Scientist: How does a small binder grip a surface that mixes arginine-rich loops and exposed backbone with aromatic side chains and a helix? That is the problem posed by this zinc finger CGNR domain-containing protein from Micrococcales.

The target sequence is MDFEHVGNAQCFELVNSVPDRIEGGDRDWLGDEDTARAWAQSLGLGPVRELTGEELADLRSFRESVFAVFAAVAEGNAVPAEGLQVVTDAHASGLSRYGYGPTTTGVAREWPDVWDADSLTALFAESAIDELTGSRLDRVKSCPGCRWLFIDTTRNRSRRWCSMSMCGGRDKALRHYRNTRAQH

The starting minibinder is LRVPDPEMRRGLEGFRAWLRTNLPLAEEHLRELEAAGDKDEEMIAETRMRIAMFRAYLAEVEAILAN

Predicted complex (target, then binder):
């Protein structure tokens, strides 16, 4: 399974774990443990242990708080206080668990060798706070085709869609039709 | 053309509606990109490809649904 990464920040890859946010539906990469773990590993973090159904439900709930915050940013609306509080509480909890250590050139966050729901949440909360307080906030955009969120890194801030691929698999019906026709 | 079953037809109708919304947005975006003083040539090329793809999909979906 190929997981497209177009958000240009880890917190946006989290919110984009729903392939199509306009229609919704049953598709959710955090909907079952096998898919969720494969998705998390696709972020290049290292091994991720098996996640429980409760951990996945909590991660999905956290994801939707992050989405509510940054969807408001993309729309030029006030950031919802409840969603921001969820993100800031998760970031504070992550700091109490995963501190910083020295590196050759400075300091860096010390992440575990094997990731779990708590360390993943800490990673995404840190990413969200970094973007909310950073210099790229005015580059946050929402794809009109699927409502995926991304940092527009183009020179002229000219990107409008999340990717060249069809947003969140909306072309599935045509691909399915073509496949049944091609079998003749 | 092969006639789609009801579930497949509903999916194609949804995609047609999506294309009817997104194609004009892409066409407008291309006009904006081409009018810019400092042109983003990579984005212009990408947007032209997107428009071509949306037009081809819309023509195909409309042909399927006409039957």

Colleague: It has to cover greasy patches while finding partners for the polar groups it buries, using two helices and the loop between them. All the structures and binding effects here are computed, not measured. Each variant is compared with the reference, the best design up to that point.

Scientist: What happens with G14R and N22Q, both in the binder's first helix?

Colleague: Together they are predicted to impair binding severely. In the starting design, Gly14 has no steady contact, and Asn22 hydrogen-bonds to the target's Trp161. The variant has no reliable pose, so neither mutation can be singled out.

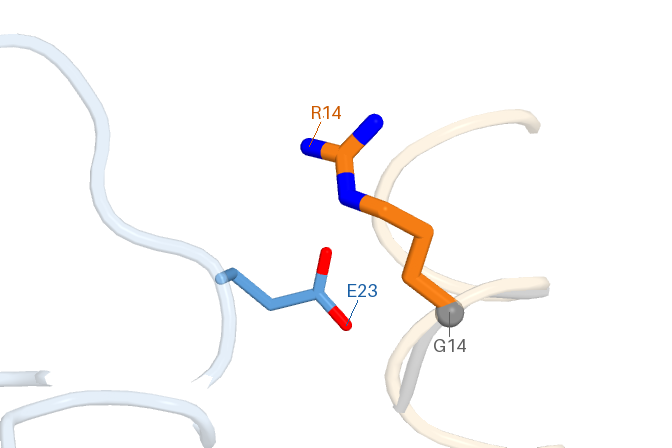
G14R laid onto the earlier pose near target Glu23, with the old side chain gray, the new one orange and target residues blue. Each close-up shows one of several predicted models, with close polar atoms joined by dashes; the description keeps to bonds found in a majority of the models.

Scientist: And G14R alone?

Colleague: Computed binding goes down, though less than for the pair. Neither glycine nor arginine holds a steady contact with the target, so the contacts leave this unexplained. The starting design remains the reference.

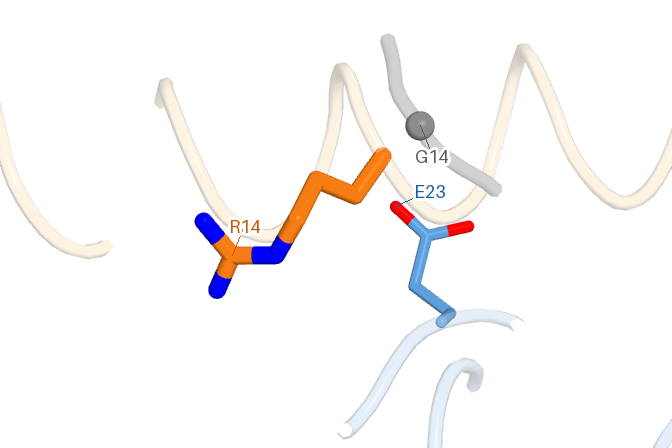
G14R near target Glu23.

Scientist: What about L1M at the N-terminus, with M8E in the first helix?

Colleague: The pair is predicted to improve binding and becomes the reference. Binder residue 1 merely trades a brush with the target's Arg181 for one with Tyr177. Met8 lay against the target's His176 and Tyr177, whereas Glu8 keeps only His176. The binder's Arg2 gains a hydrogen bond to the Tyr177 backbone, but Trp18 and Arg50 lose some packing, and Arg50 nears the target's like-charged Arg159. An acid may suit this basic surface, though neither mutation is isolated.

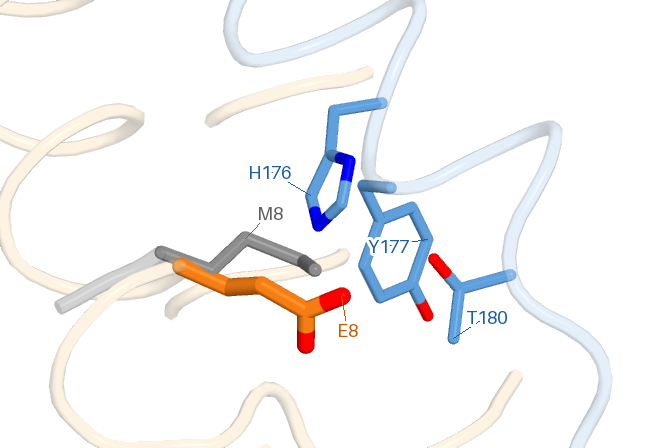
M8E with target His176, Tyr177 and Thr180.

Scientist: How does H29Q fare together with D40L, in the connecting loop?

Colleague: Computed binding drops sharply, and no convincing pose remains. The binder's His29 rests on the target's Arg160 and Trp161 and hydrogen-bonds to the Ser158 backbone. Asp40 touches Asn156 and also bonds to Ser158. Glutamine lacks the flat ring, and leucine's side chain cannot hydrogen-bond, so either loss could matter.

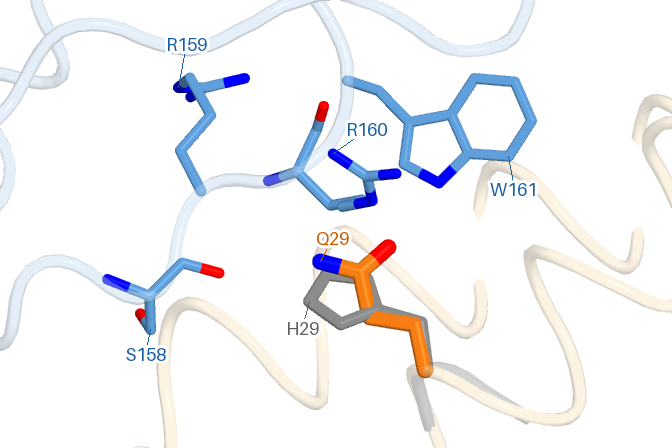
H29Q laid onto the earlier pose, with target Ser158, Arg159, Arg160 and Trp161.

Scientist: What do N22E and D38E do?

Colleague: They are predicted to impair binding greatly. In the current reference, Asn22 only grazes the target's Pro144, Gly145 and Trp161, and Glu22 gains a hydrogen bond to Trp161. In the binder's loop, however, Asp38's backbone hydrogen bond to the target's Asn156 disappears, with Glu38 just skimming Arg155 and Asn156. The cost could come from loosening that loop or from placing a charge near backbone carbonyls.

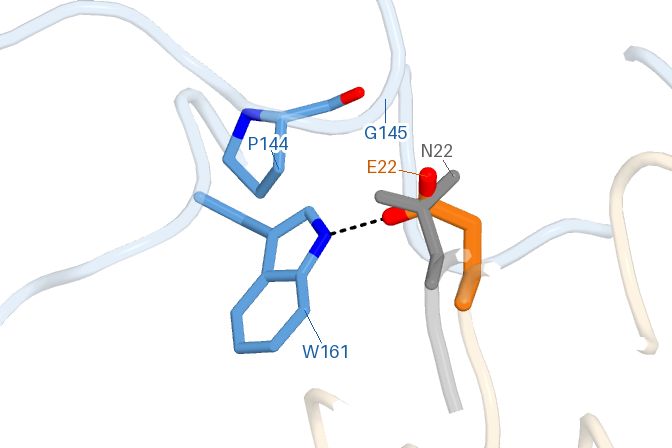
N22E with target Pro144, Gly145 and Trp161.

Scientist: And N22Q by itself?

Colleague: Computed binding goes up, making this the reference. Gln22 hydrogen-bonds to the target's Trp161 and to the backbone of Pro144 and Gly145, although the binder's Phe54 loses its contact with Met166. The extra methylene probably brings the amide within reach, and an amide can both donate and accept hydrogen bonds, while charged glutamate only accepts. The earlier pairing with G14R gave no sign of this benefit.

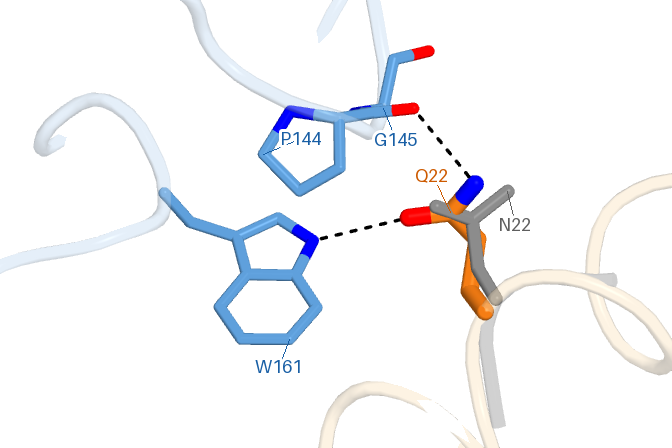
N22Q with target Pro144, Gly145 and Trp161.

Scientist: What follows from Q22F with D38Q?

Colleague: A large fall in computed binding, with no dependable pose. Phenylalanine cannot make the hydrogen bonds of Gln22. Neutral glutamine cannot replace the salt bridge that the binder's Asp38 forms with the target's Arg155 in this reference. Both are plausible causes.

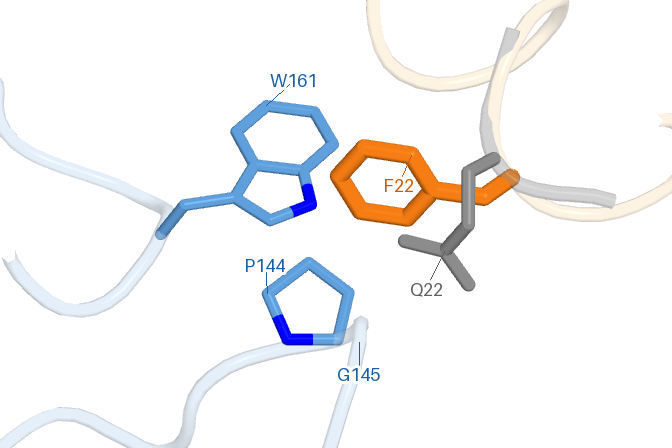
Q22F laid onto the earlier pose, with target Pro144, Gly145 and Trp161.

Scientist: How about A56L and I64H, in the second helix?

Colleague: These are predicted to improve binding, and both join the reference. Binder position 56 has no steady contact before or after, and His64 lies against the target's Tyr177, as Ile64 did. The pose shifts, though. The binder's Gly11 backbone now hydrogen-bonds to His176, Phe15 settles onto Lys172 and Ala173, and Arg2 lets go of Tyr177. The gain may come from this new seating on the target's helix, but which mutation drives it is unclear.

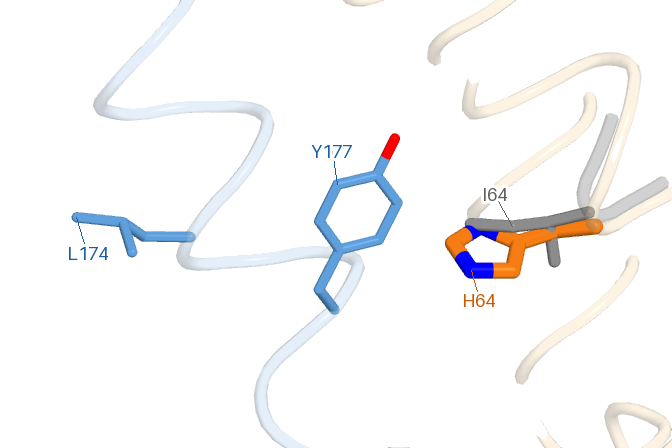
I64H with target Leu174 and Tyr177.

Scientist: Staying in that helix, what of E46L and E60W?

Colleague: Computed binding goes down steeply, leaving no trustworthy pose. The binder's Glu46 packs against the target's Met164, and Glu60 against Tyr177. Greasier side chains might seem to suit those partners, but the pair also removes negative charge from a binder facing a basic site, and tryptophan may be too bulky.

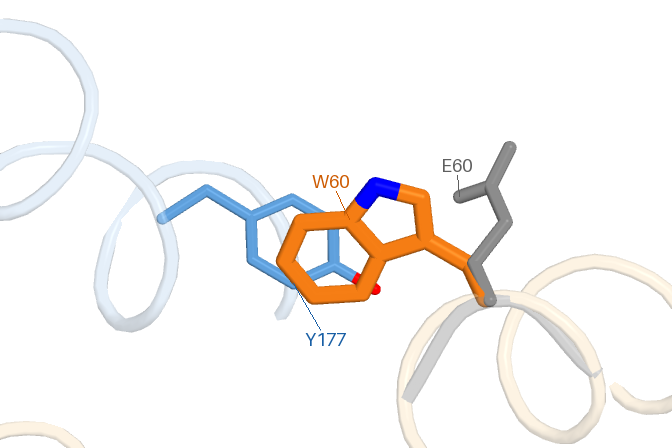
E60W laid onto the earlier pose, with target Tyr177.

Scientist: What does E8Q do?

Colleague: It is predicted to impair binding heavily. Since the shift, the binder's Glu8 sits against the target's Asn179 and Thr180, and with glutamine no pose is well defined. The shapes are nearly identical, which suggests that charge matters in this design, although Glu8 shows no salt bridge to the target.

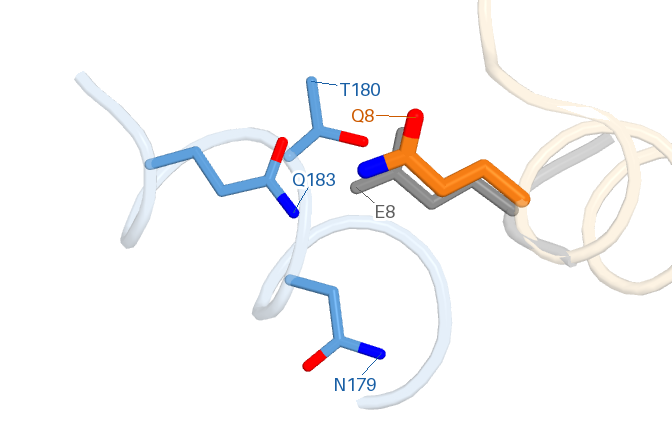
E8Q laid onto the earlier pose, with target Asn179, Thr180 and Gln183.

Scientist: And D38Y in the loop, with R50W in the second helix?

Colleague: Computed binding falls a long way. Tyr38 leans on the target's Asn156 but loses Asp38's backbone hydrogen bond there and its salt bridge to Arg155. Trp50 keeps Arg50's contact with Met164, but not the packing on Trp161 or the hydrogen bond to the Cys167 backbone. The binder's Phe54 picks up Gly169, which apparently cannot repay those losses.

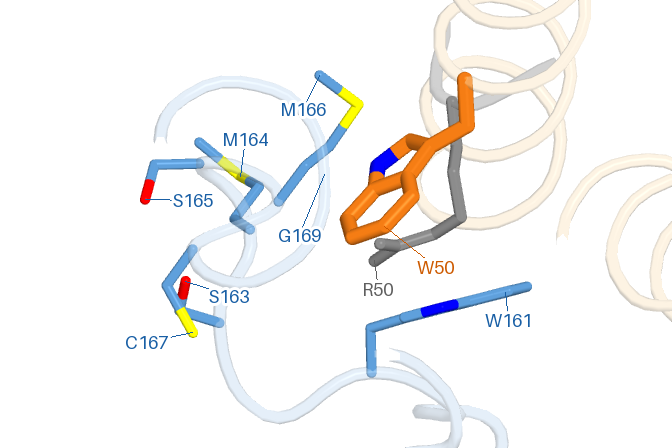
R50W with target Trp161, Ser163, Met164, Cys167 and their neighbors.

Scientist: What if G14R comes with F54Y?

Colleague: That combination is predicted to impair binding badly, and it has no credible pose. The binder's Gly14 now brushes the target's Glu23, while Phe54 lies on Gly168, where an added hydroxyl might lack room. G14R was already unfavorable in the starting design, so tyrosine's share is unknown.

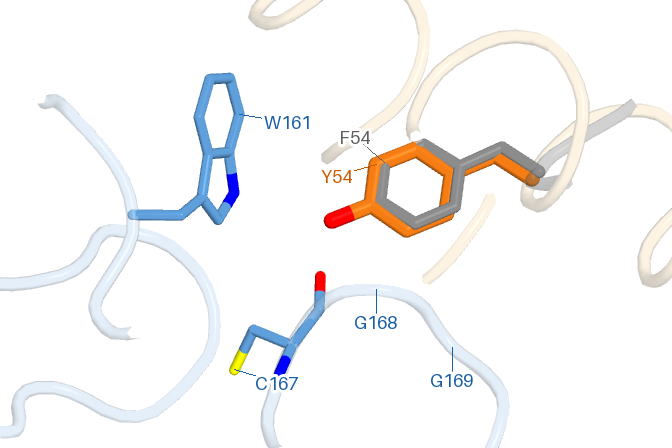
F54Y laid onto the earlier pose, with target Trp161, Cys167, Gly168 and Gly169.

Scientist: How do R2S near the N-terminus and F15W in the first helix turn out?

Colleague: Computed binding goes down. Arg2 only skims the target's Asn179 and Thr180, and Ser2 still skims Thr180. Trp15 keeps Phe15's contacts with Lys172, Ala173 and His176 and adds Gly169 and Tyr177. Yet the binder loses the Gly11 hydrogen bond to His176 and the contact of Trp18 with Gly169. The bigger ring may displace its neighbors, though R2S could contribute.

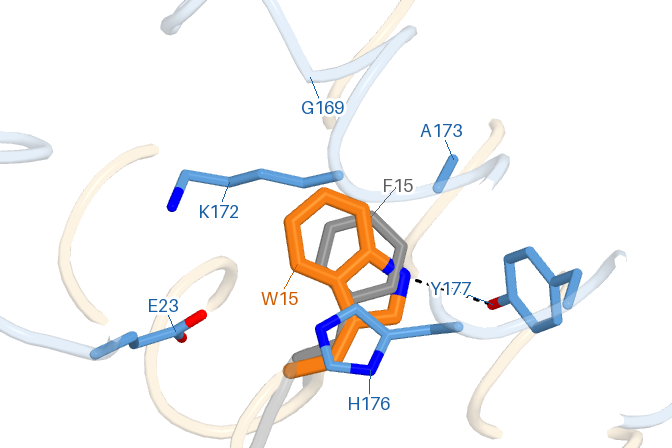
F15W with target Glu23, Gly169, Lys172, Ala173, His176 and Tyr177.

Scientist: What about F54H and E60S?

Colleague: They are predicted to impair binding greatly, with no pose to rely on. Histidine puts a smaller, polar ring where the binder's Phe54 covers the target's Gly168. Serine drops Glu60's charge and may be too short to reach Tyr177. Their effects cannot be separated.

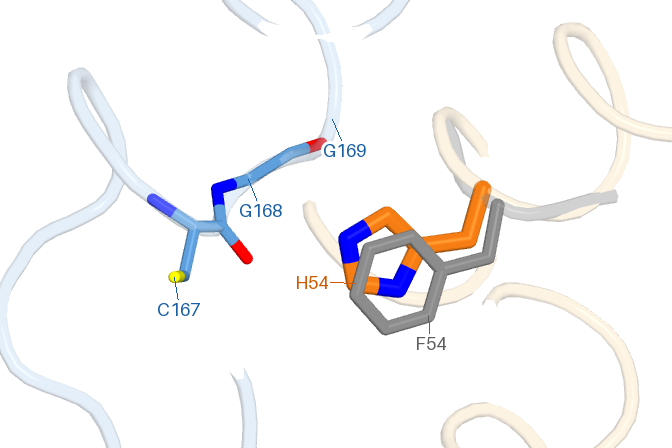
F54H laid onto the earlier pose, with target Cys167, Gly168 and Gly169.

Scientist: And H64F, near the binder's C-terminus?

Colleague: Computed binding is essentially unchanged, so the reference keeps His64. Phe64 still lies on the target's Tyr177 and adds Thr180, while the binder's Leu12 gains His176 and Phe15 gains Tyr177. Either ring seems adequate here, and the extra contacts bring no clear predicted benefit.

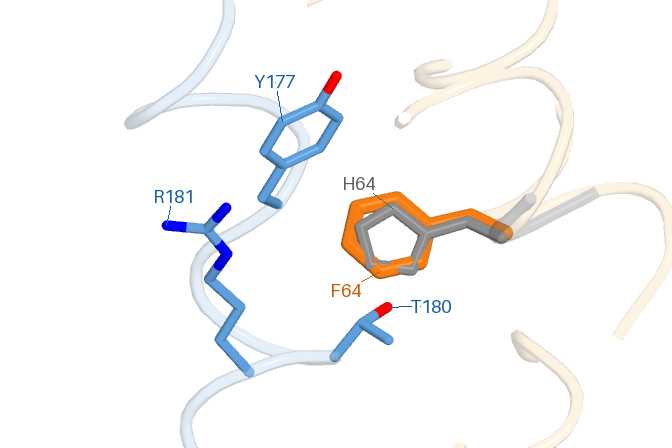
H64F with target Tyr177, Thr180 and Arg181.

Scientist: What happens with E8L and E32R, both in the first helix?

Colleague: Computed binding plunges, and the pose becomes uncertain. Leucine replaces the acid beside the target's Asn179 and Thr180. The binder's Glu32 has no steady contact in this reference, but arginine there reverses a charge. Both make the binder more positive, which may suit this site poorly.

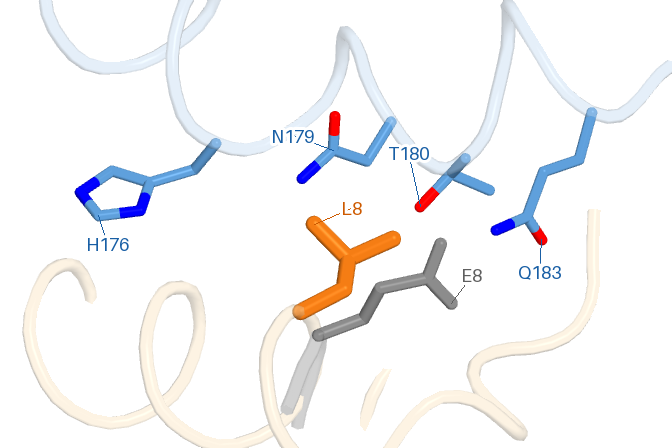
E8L laid onto the earlier pose, with target His176, Asn179, Thr180 and Gln183.

Scientist: What does D40I do in the loop?

Colleague: It is predicted to impair binding severely, again without a settled pose. The binder's Asp40 hydrogen-bonds to the target's Ser158, which isoleucine's side chain cannot do. Together with the variant containing D40L, this suggests that a small polar acceptor belongs here.

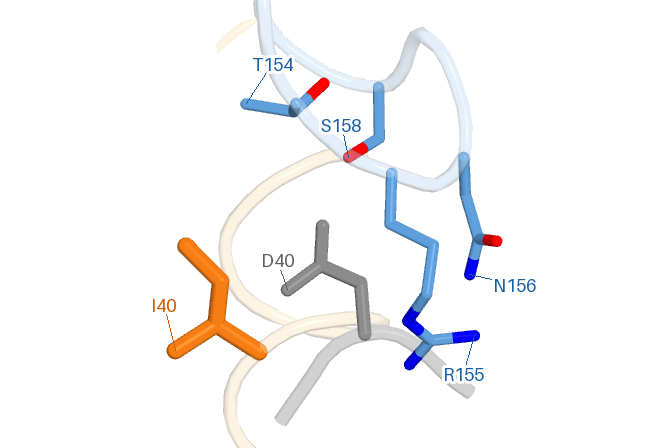
D40I laid onto the earlier pose, with target Thr154, Arg155, Asn156 and Ser158.

Scientist: And E8H?

Colleague: Computed binding goes far down, and no reliable pose emerges. Histidine can hydrogen-bond, but like glutamine and leucine it brings no negative charge to the spot beside the target's Asn179 and Thr180. The starting design did bind in the model with Met8, so the preference may belong to the shifted pose.

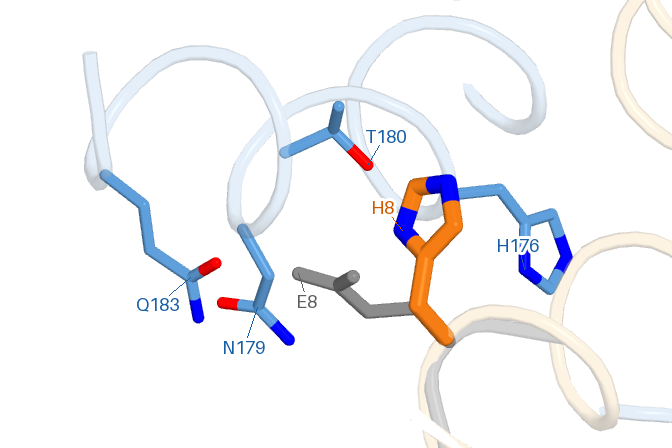
E8H laid onto the earlier pose, with target His176, Asn179, Thr180 and Gln183.

Scientist: Which design comes out best overall?

Colleague: The one carrying L1M, M8E, N22Q, A56L and I64H. Its computed binding is far above that of the start, and its interface is predicted with confidence.

Its sequence is MRVPDPEERRGLEGFRAWLRTQLPLAEEHLRELEAAGDKDEEMIAETRMRIAMFRLYLAEVEAHLAN

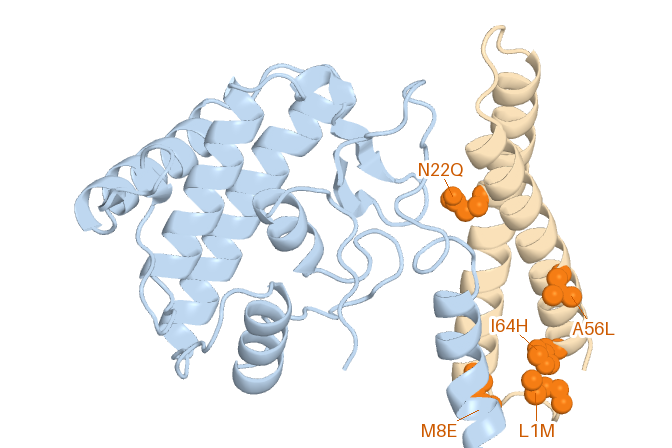
The final complex, with the target pale blue, the binder pale orange and side chains that differ from the start as orange spheres.

Scientist: So what does this target want from a binder?

Colleague: The predictions favor well-placed polar groups around a core of aromatic packing. Single mutations give the clearest evidence: glutamine at binder position 22 to bridge the target's Trp161 and Pro144 backbone, aspartate at 40 for Ser158, and glutamate at 8 beside Asn179 and Thr180. At 64, either histidine or phenylalanine serves against Tyr177.

Paired mutations argue less firmly for keeping the binder's Asp38 at the target's Arg155, His29 and Arg50 against Trp161, Phe15 on the helix around Ala173, Phe54 over Gly168, and Glu46 and Glu60 against Met164 and Tyr177. The binder's Trp18 and Tyr57 also cover the stretch around Gly169, though neither is varied.

The predictions disfavor arginine at binder position 14, removing the interface acids, and trading hydrogen-bonding side chains for greasy ones. They also give no support to enlarging a ring simply so that it touches more of the target.